User: What is the target?

Expert: It is a BON domain-containing protein from Betaproteobacteria.

User: Here are the sequences.

Target: MKKTSLILLCSVFLFTACSTTPGQEAKAPSDPKLTGVALAAAVKGSLDNDLALQKFNLKVKAKDADVTIEGAVDEGEQIALAGMIAEKVKGVRYVDNKIDAKN

Starting nanobody, numbered sequentially rather than by an antibody scheme: QVQLVESGGGLVQAGGSLRLSCAASGFTVEEVNMYWYRQAPGKEREWVAAIFRGSSKTEYADSVKGRFTISRDNAKNTVYLQMNSLKPEDTAVYYCYVGVGGDYWGQGTQVTVSA

Folding the sequences together gives this model.
């Protein structure tokens, strides 16, 4: 029974389909380089998906790759969290964090 | 190439003070948001302090507010964490972090606070 090569036949096509280089997945160019309004929407979505931040309905503006976050939160930790979330969105260069904490 | 190098950690008695430094290269510290985190043994890394780009504000975790101060020396391209009134629960590895252009962490500096 010399069918081991035929088992590899299926895995060869699966390997080419599944062999995404690990170095390409982290910053894959397949994701669009968002700017302006589209980037602001992506950042807004990330902020609204956060359980700690969603209730604050933070506002996001973008000019090219630079993002501004505005609004009010309860604590300084939430300001820092919002900045870090925005900074991790693909396409963001600088984040102006203009969120205020309530007294 | 972004590089962050922490220093200034050590062993100190409770009630003491330490100043941590984060020397940065490959970017200008004034132009980005900079953060201090810490990780105690067996715990997840937690946020400690932030200083925001420009001449901007600072923010602190409740557990350190009033005891720790983050500051920036733009001429030295360095961020500091002044830690006063240290407690044993402040024992951790302290990391500086910047998120612009990726996730960049320093190697960390150990702070140990003995009772």
């Amino acid at each position: 029974m010399k069918k081991t090569s035929l088992i590899l036949l299926c895995s060869v096509f699966l390997f080419t389909a599944c062999s995404t280089t690990p170095g390409q997945e982290a910053k894959a160019p397949s994701d669009p380089k968002l700017t302006g309004v589209a980037l602001a929407a992506a950042v807004k979505g990330s902020l609204d998906n956060d359980l700690a931040l969603q209730k604050f309905n933070l506002k996001v503006k973008a000019k090219d790759a630079d993002v501004t976050i505005e609004g009010a939160v309860d604590e300084g930790e939430q300001i820092a969290l919002a900045g870090m979330i925005a900074e991790k969105v693909k396409g963001v260069r600088y984040v102006d964090n203009k969120i205020d904490a309530k007294n | 190439q972004v590089q962050l190098v922490e220093s200034g950690g050590g062993l100190v008695q409770a009630g003491g003070s330490l100043r941590l430094s984060c020397a940065a290269s490959g970017f200008t510290v004034e132009e980005v948001n900079m953060y201090w985190y810490r990780q105690a043994p067996g715990k997840e890394r937690e946020w400690v302090a932030a200083i925001f780009r420009g001449s901007s504000k600072t923010e602190y975790a409740d557990s350190v507010k009033g005891r720790f101060t983050i500051s920036r020396d733009n001429a030295k391209n360095t961020v500091y964490l002044q830690m006063n009134s240290l407690k044993p629960e402040d024992t951790a590895v302290y990391y500086c972090y910047v998120g612009v252009g990726g996730d960049y962490w320093g190697q960390g500096t150990q702070v140990t606070v003995s009772a």

Where is the site?

Expert: It spans the target's helical face from Gly76 to Lys88 and the neighbouring strand, Tyr94 to Asn97, with adjoining loops. All structures and effects here are computed predictions about that interface, not measurements.

User: Would the binder bind better or worse after mutating its Asn33 to Tyr, Tyr35 to Met and Val100 to Gln?

Expert: Far worse, by prediction. Binder Asn33 and Tyr35 both hydrogen-bond to target Glu87, while Val100 only grazes target Arg93. The mutant has no reliable placement, perhaps because those bonds are disturbed.

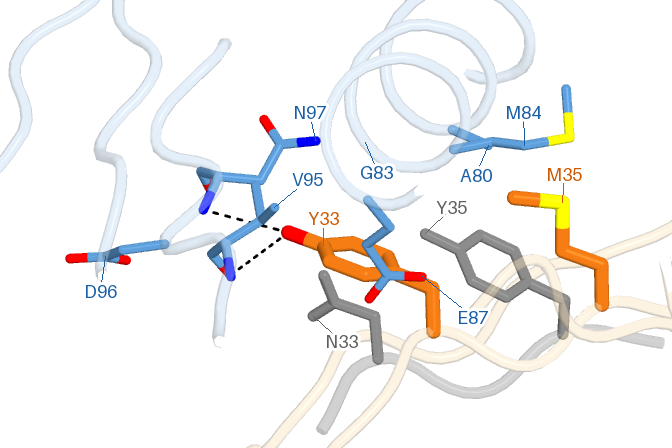
Asn33 to Tyr and Tyr35 to Met near target Met84, Glu87 and Val95, with old side chains gray, new ones orange and target residues blue. Throughout, dashed lines are the polar contacts of just the one model drawn; the text counts only contacts that most of the models share.

User: How do Tyr35 to Gln and Glu59 to Ser affect recognition?

Expert: Predicted recognition suffers badly. The binder's Tyr35 lies against target Ala80, Met84 and Glu87, and its Glu59 against target Gly76 and Ile79. Smaller replacements may cover this helix poorly, though the mutant's position is uncertain.

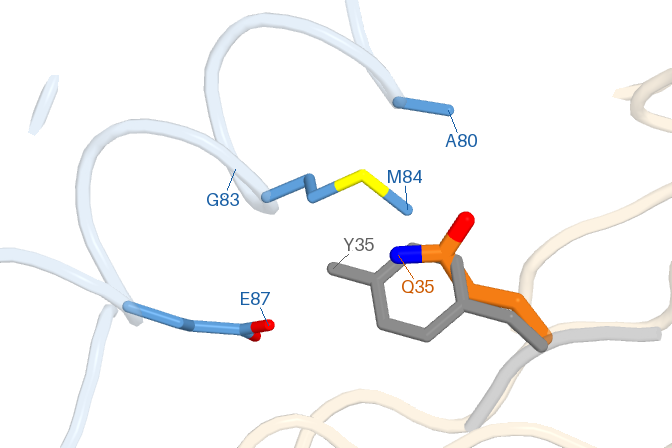
Tyr35 to Gln near target Ala80, Met84 and Glu87.

User: Are Arg53 to His, Lys57 to Asn and Glu59 to Ile an upgrade?

Expert: No, a predicted downgrade. His53 keeps target Tyr94 and hydrogen-bonds to the target's Val95 backbone, but lacks arginine's salt bridge to target Asp96. Asn57 loses the bond to the target's Ile99 backbone, and Ile59 keeps only target Ile79. Any of these losses could contribute.

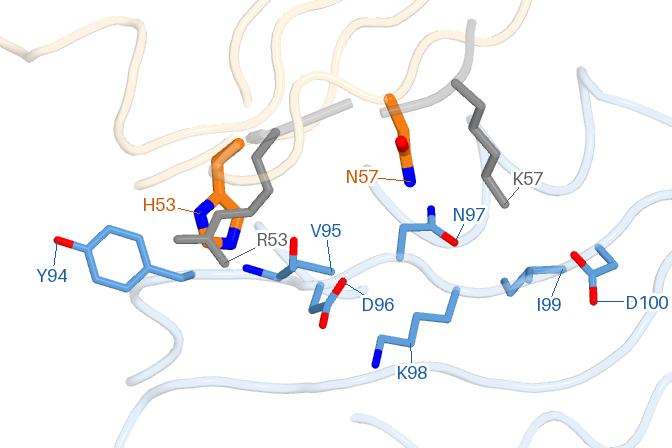
Arg53 to His and Lys57 to Asn along target Tyr94 to Asp100.

User: Is the binder improved by Tyr35 to Phe, Arg53 to Gly and Asp103 to Ser?

Expert: It appears not; predicted binding worsens sharply, with no trustworthy arrangement. Phenylalanine lacks the hydroxyl that bonds to target Glu87, and glycine has no side chain for target Tyr94 and Asp96. Binder Asp103 only brushes target Lys88, so I suspect the other two.

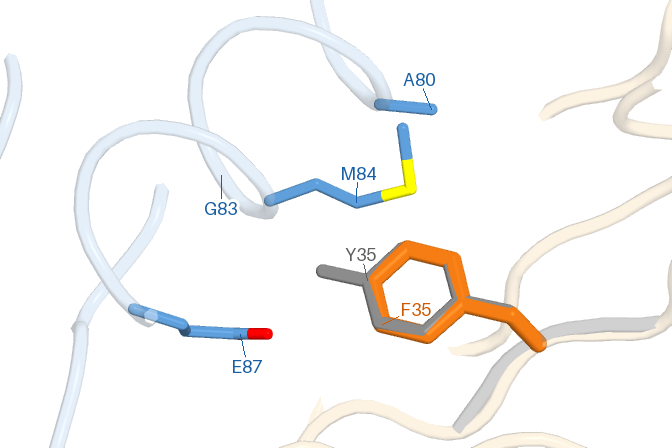
Tyr35 to Phe, overlaid on the earlier pose, near target Met84 and Glu87.

User: Better or worse with Tyr35 to Asn, Glu59 to Thr and Val100 to Ile?

Expert: Worse, apparently, and the modelled docking is uncertain. Asparagine can hydrogen-bond but may be too short to span target Ala80 to Glu87 as tyrosine does. Tyr35 never changes alone, however, so its part is inferred.

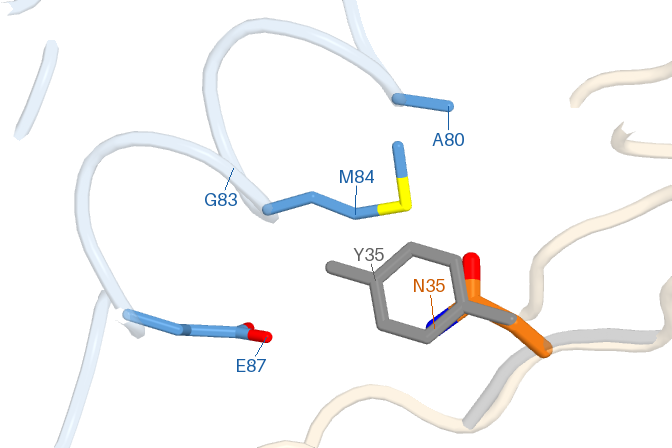
Tyr35 to Asn, overlaid on the earlier pose, near target Ala80, Met84 and Glu87.

User: What happens to recognition with Asn33 to Met, Tyr97 to Arg and Gly101 to Phe?

Expert: It is predicted to suffer, and no convincing complex emerges. Methionine cannot reproduce asparagine's bonds to target Glu87 and Val95. Binder Tyr97 only skims target Lys88, though arginine there might repel it, and Gly101 has no lasting contact.

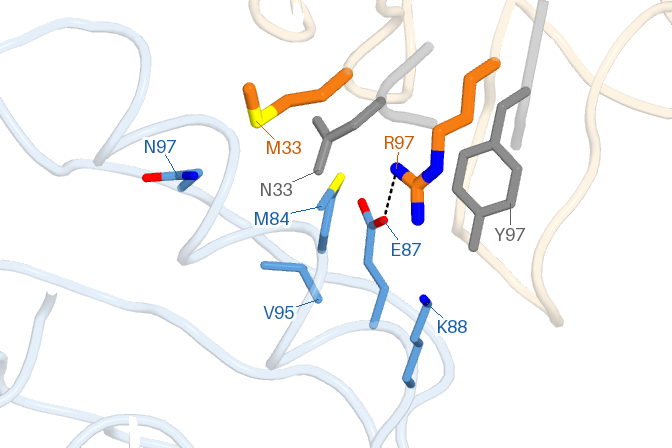
Asn33 to Met and Tyr97 to Arg near target Glu87, Lys88 and Val95.

User: Is Asn33 to Arg alone an upgrade?

Expert: No, a large predicted downgrade. Arginine might seem a natural partner for target Glu87, yet the mutant finds no dependable fit. The space between target Glu87 and the Val95 backbone probably suits a short polar group.

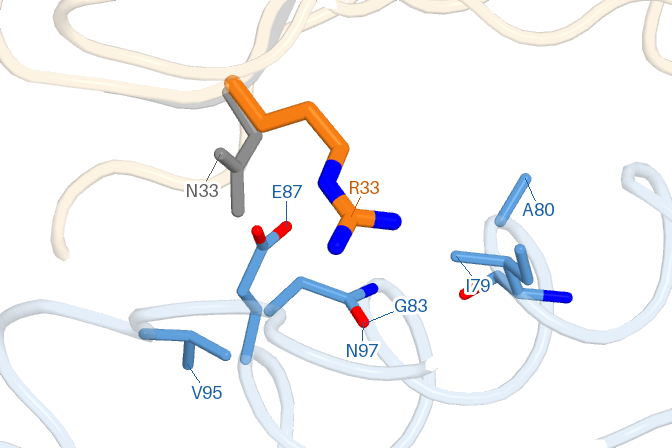
Asn33 to Arg, overlaid on the earlier pose, near target Glu87 and Val95.

User: Does Asn33 to Gly improve the binder?

Expert: It appears not; modelled binding worsens. Glycine's backbone bonds to target Glu87, but the link to target Val95 disappears, and neighbouring contacts shift. Asparagine seems valuable for bridging helix and strand, beyond simply being small.

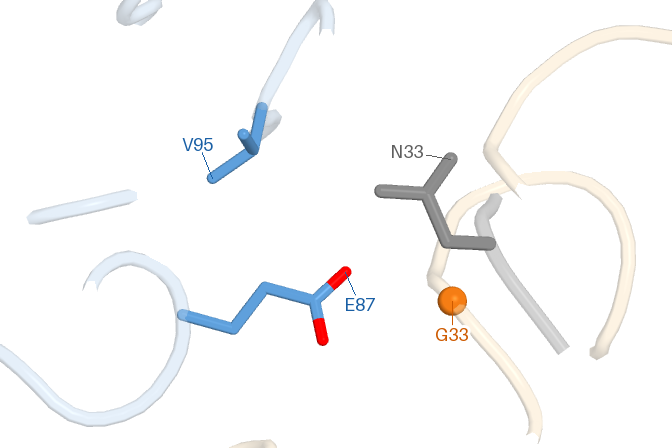
Asn33 to Gly near target Glu87 and Val95.

User: Would binding be better or worse after Arg53 to Phe?

Expert: Much worse, in the prediction, with the placement left unresolved. Arginine lies against target Tyr94 and pairs with target Asp96. A rigid, nonpolar ring presumably suits this partly polar strand poorly.

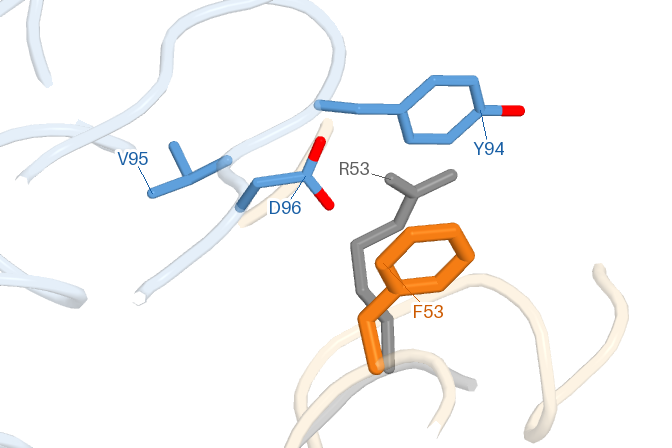
Arg53 to Phe, overlaid on the earlier pose, near target Tyr94 and Asp96.

User: Could you explain the effect of Glu31 to Phe, Val100 to Phe and Gly101 to Pro on recognition?

Expert: Predicted recognition looks essentially the same. Light touches become fuller contacts, Phe31 with target Tyr94 and Phe100 with target Arg93 and Tyr94, while Pro101 stays uninvolved. The added packing brings no evident gain.

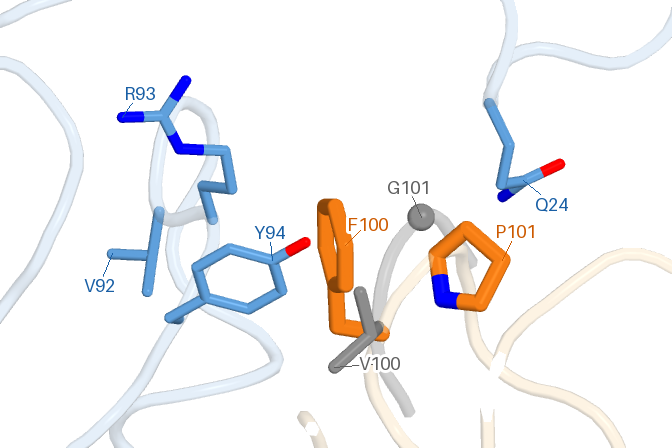
Val100 to Phe and Gly101 to Pro, with target Arg93 and Tyr94.

User: Are Val32 to Arg and Phe52 to Leu an upgrade?

Expert: Yes, a large predicted upgrade. Arg32 keeps valine's contact with target Tyr94 and adds a hydrogen bond to the target's Arg93 backbone. Leu52 retains target Asn97 but releases target Ile79. The new bond is a plausible cause, though the mutations come together. This becomes the best design so far.

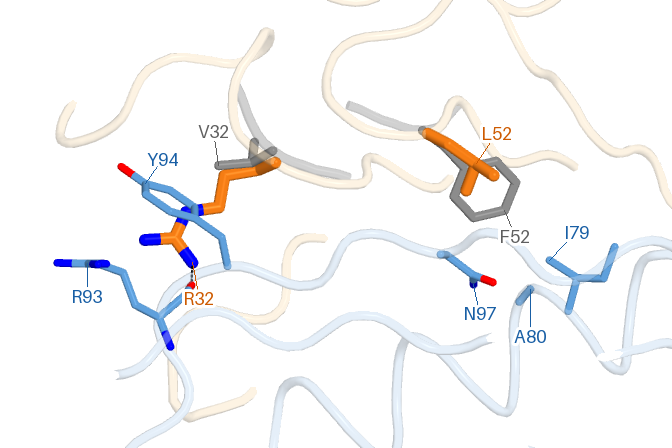
Val32 to Arg and Phe52 to Leu near target Ile79, Arg93, Tyr94 and Asn97.

User: Is that design improved by Arg32 to Trp?

Expert: It appears not; expected binding falls steeply. Tryptophan rests against target Arg93 and Tyr94 but, like valine, makes no backbone hydrogen bond. That suggests arginine's long reach and polar tip matter more than bulk.

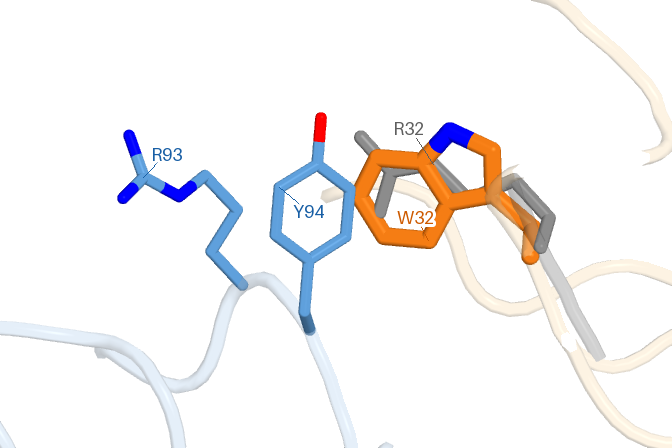
Arg32 to Trp near target Arg93 and Tyr94, with the old binder overlaid on the new pose.

User: Better or worse with Asn33 to Arg and Arg53 to Leu?

Expert: Far worse, by prediction, and where it sits is unclear. Arg33 is already unfavourable alone, and leucine cannot pair with target Asp96, though its own share is unknown.

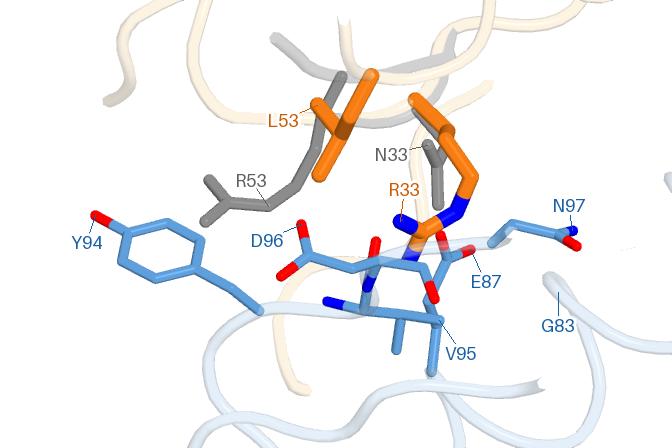
Asn33 to Arg and Arg53 to Leu, overlaid on the earlier pose, near target Glu87, Val95 and Asp96.

User: How does recognition respond to Glu31 to Arg, Gly54 to Pro and Asp103 to Glu?

Expert: Predicted recognition improves. Arg31 keeps the contact with target Tyr94, Pro54 newly grazes target Asp96, and Glu103 preserves the salt bridge that Asp103 makes with target Lys88 in the best design so far. Binder Tyr35 gains contact with target Met84, but binder Arg53 loses its salt bridge, so that pairing seems dispensable. The contacts don't clearly explain the gain. All three mutations carry forward.

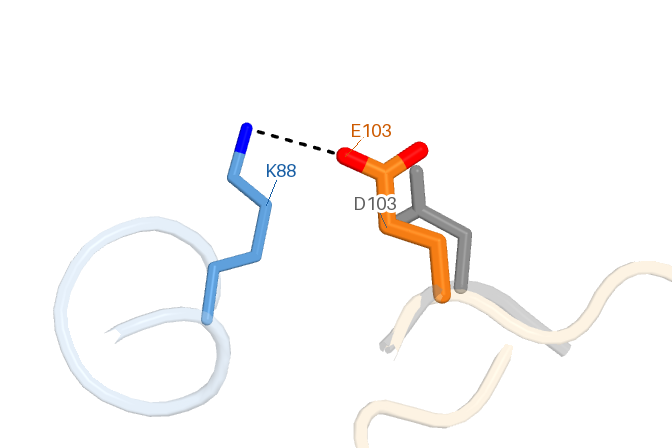
Asp103 to Glu beside target Lys88.

User: Is the binder's Gly99 to Ile an upgrade?

Expert: Yes, a predicted upgrade. Glycine scarcely reaches target Glu87, whereas isoleucine nestles against target Met84, Glu87 and Lys88. It probably fills empty space over methionine and the nonpolar stems of the charged residues. This is now the best design so far.

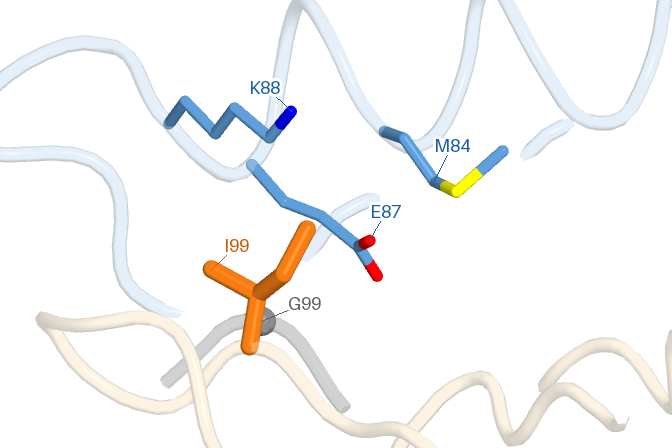
Gly99 to Ile against target Met84, Glu87 and Lys88.

User: Is it improved by Val100 to Ile and Gly101 to Asn?

Expert: It appears not; predicted binding barely changes. Neither position holds a stable contact before or after, which probably explains the tolerance.

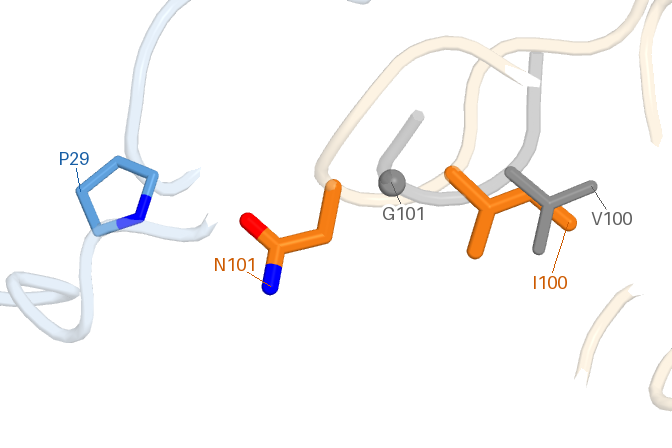
Val100 to Ile and Gly101 to Asn, with target Pro29.

User: Would it bind better or worse after Arg31 to Val and Ala50 to Leu?

Expert: Neither, it should be similar in the model. Val31 still meets target Tyr94, and Leu50 presses on target Ala80, which alanine only brushes. Meanwhile binder Tyr35 and Tyr37 lose packing against target Met84, and binder Lys57 loses its hydrogen bond, so gains and losses may cancel.

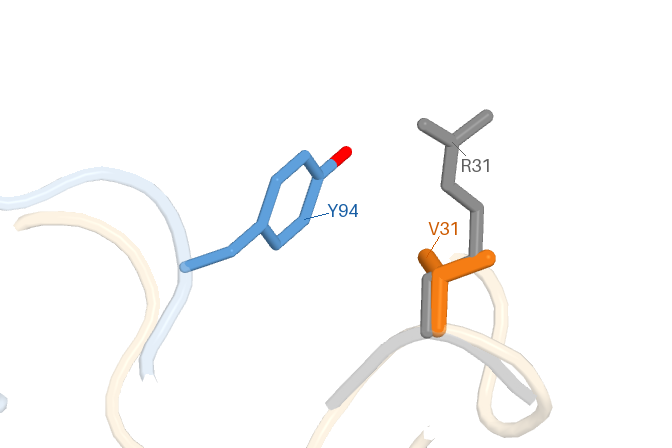
Arg31 to Val beside target Tyr94.

User: Which design is best overall?

Expert: The one carrying Glu31 to Arg, Val32 to Arg, Phe52 to Leu, Gly54 to Pro, Gly99 to Ile and Asp103 to Glu. Its interface is confidently modelled, and it is predicted to bind far better than the start.

Final sequence: QVQLVESGGGLVQAGGSLRLSCAASGFTVERRNMYWYRQAPGKEREWVAAILRPSSKTEYADSVKGRFTISRDNAKNTVYLQMNSLKPEDTAVYYCYVIVGGEYWGQGTQVTVSA

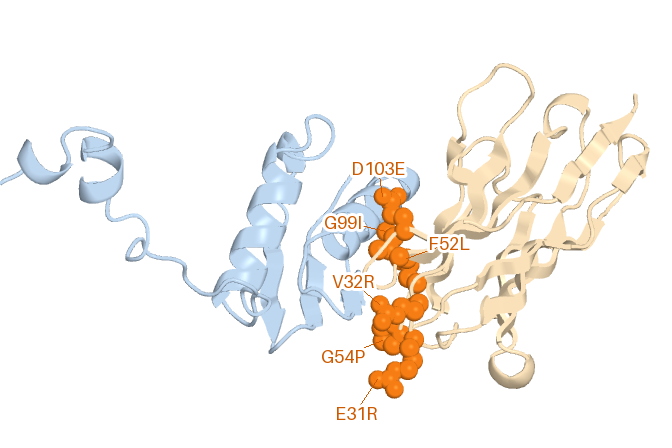
The final complex, with the target pale blue, the binder pale orange and side chains that differ from the start as orange spheres.

User: What does this target want from a binder?

Expert: The predictions favour hydrogen bonds to the target's exposed backbone, combined with close packing on its helix. On the binder, that means Arg32 reaching the target's Arg93 backbone, compact Asn33 bridging target Glu87 and Val95, and hydrophobic Ile99 covering target Met84 to Lys88. They also support keeping Tyr35, with ring and hydroxyl against the helix, and a long polar Arg53 beside target Tyr94. An acid at binder position 103 complements target Lys88.

They disfavour tryptophan at binder position 32, bulk or glycine at 33, and phenylalanine at 53, and every mutant replacing Tyr35 fares worse. Binder positions 31, 100 and 101 look tolerant, but extra hydrophobic bulk there shows no predicted benefit.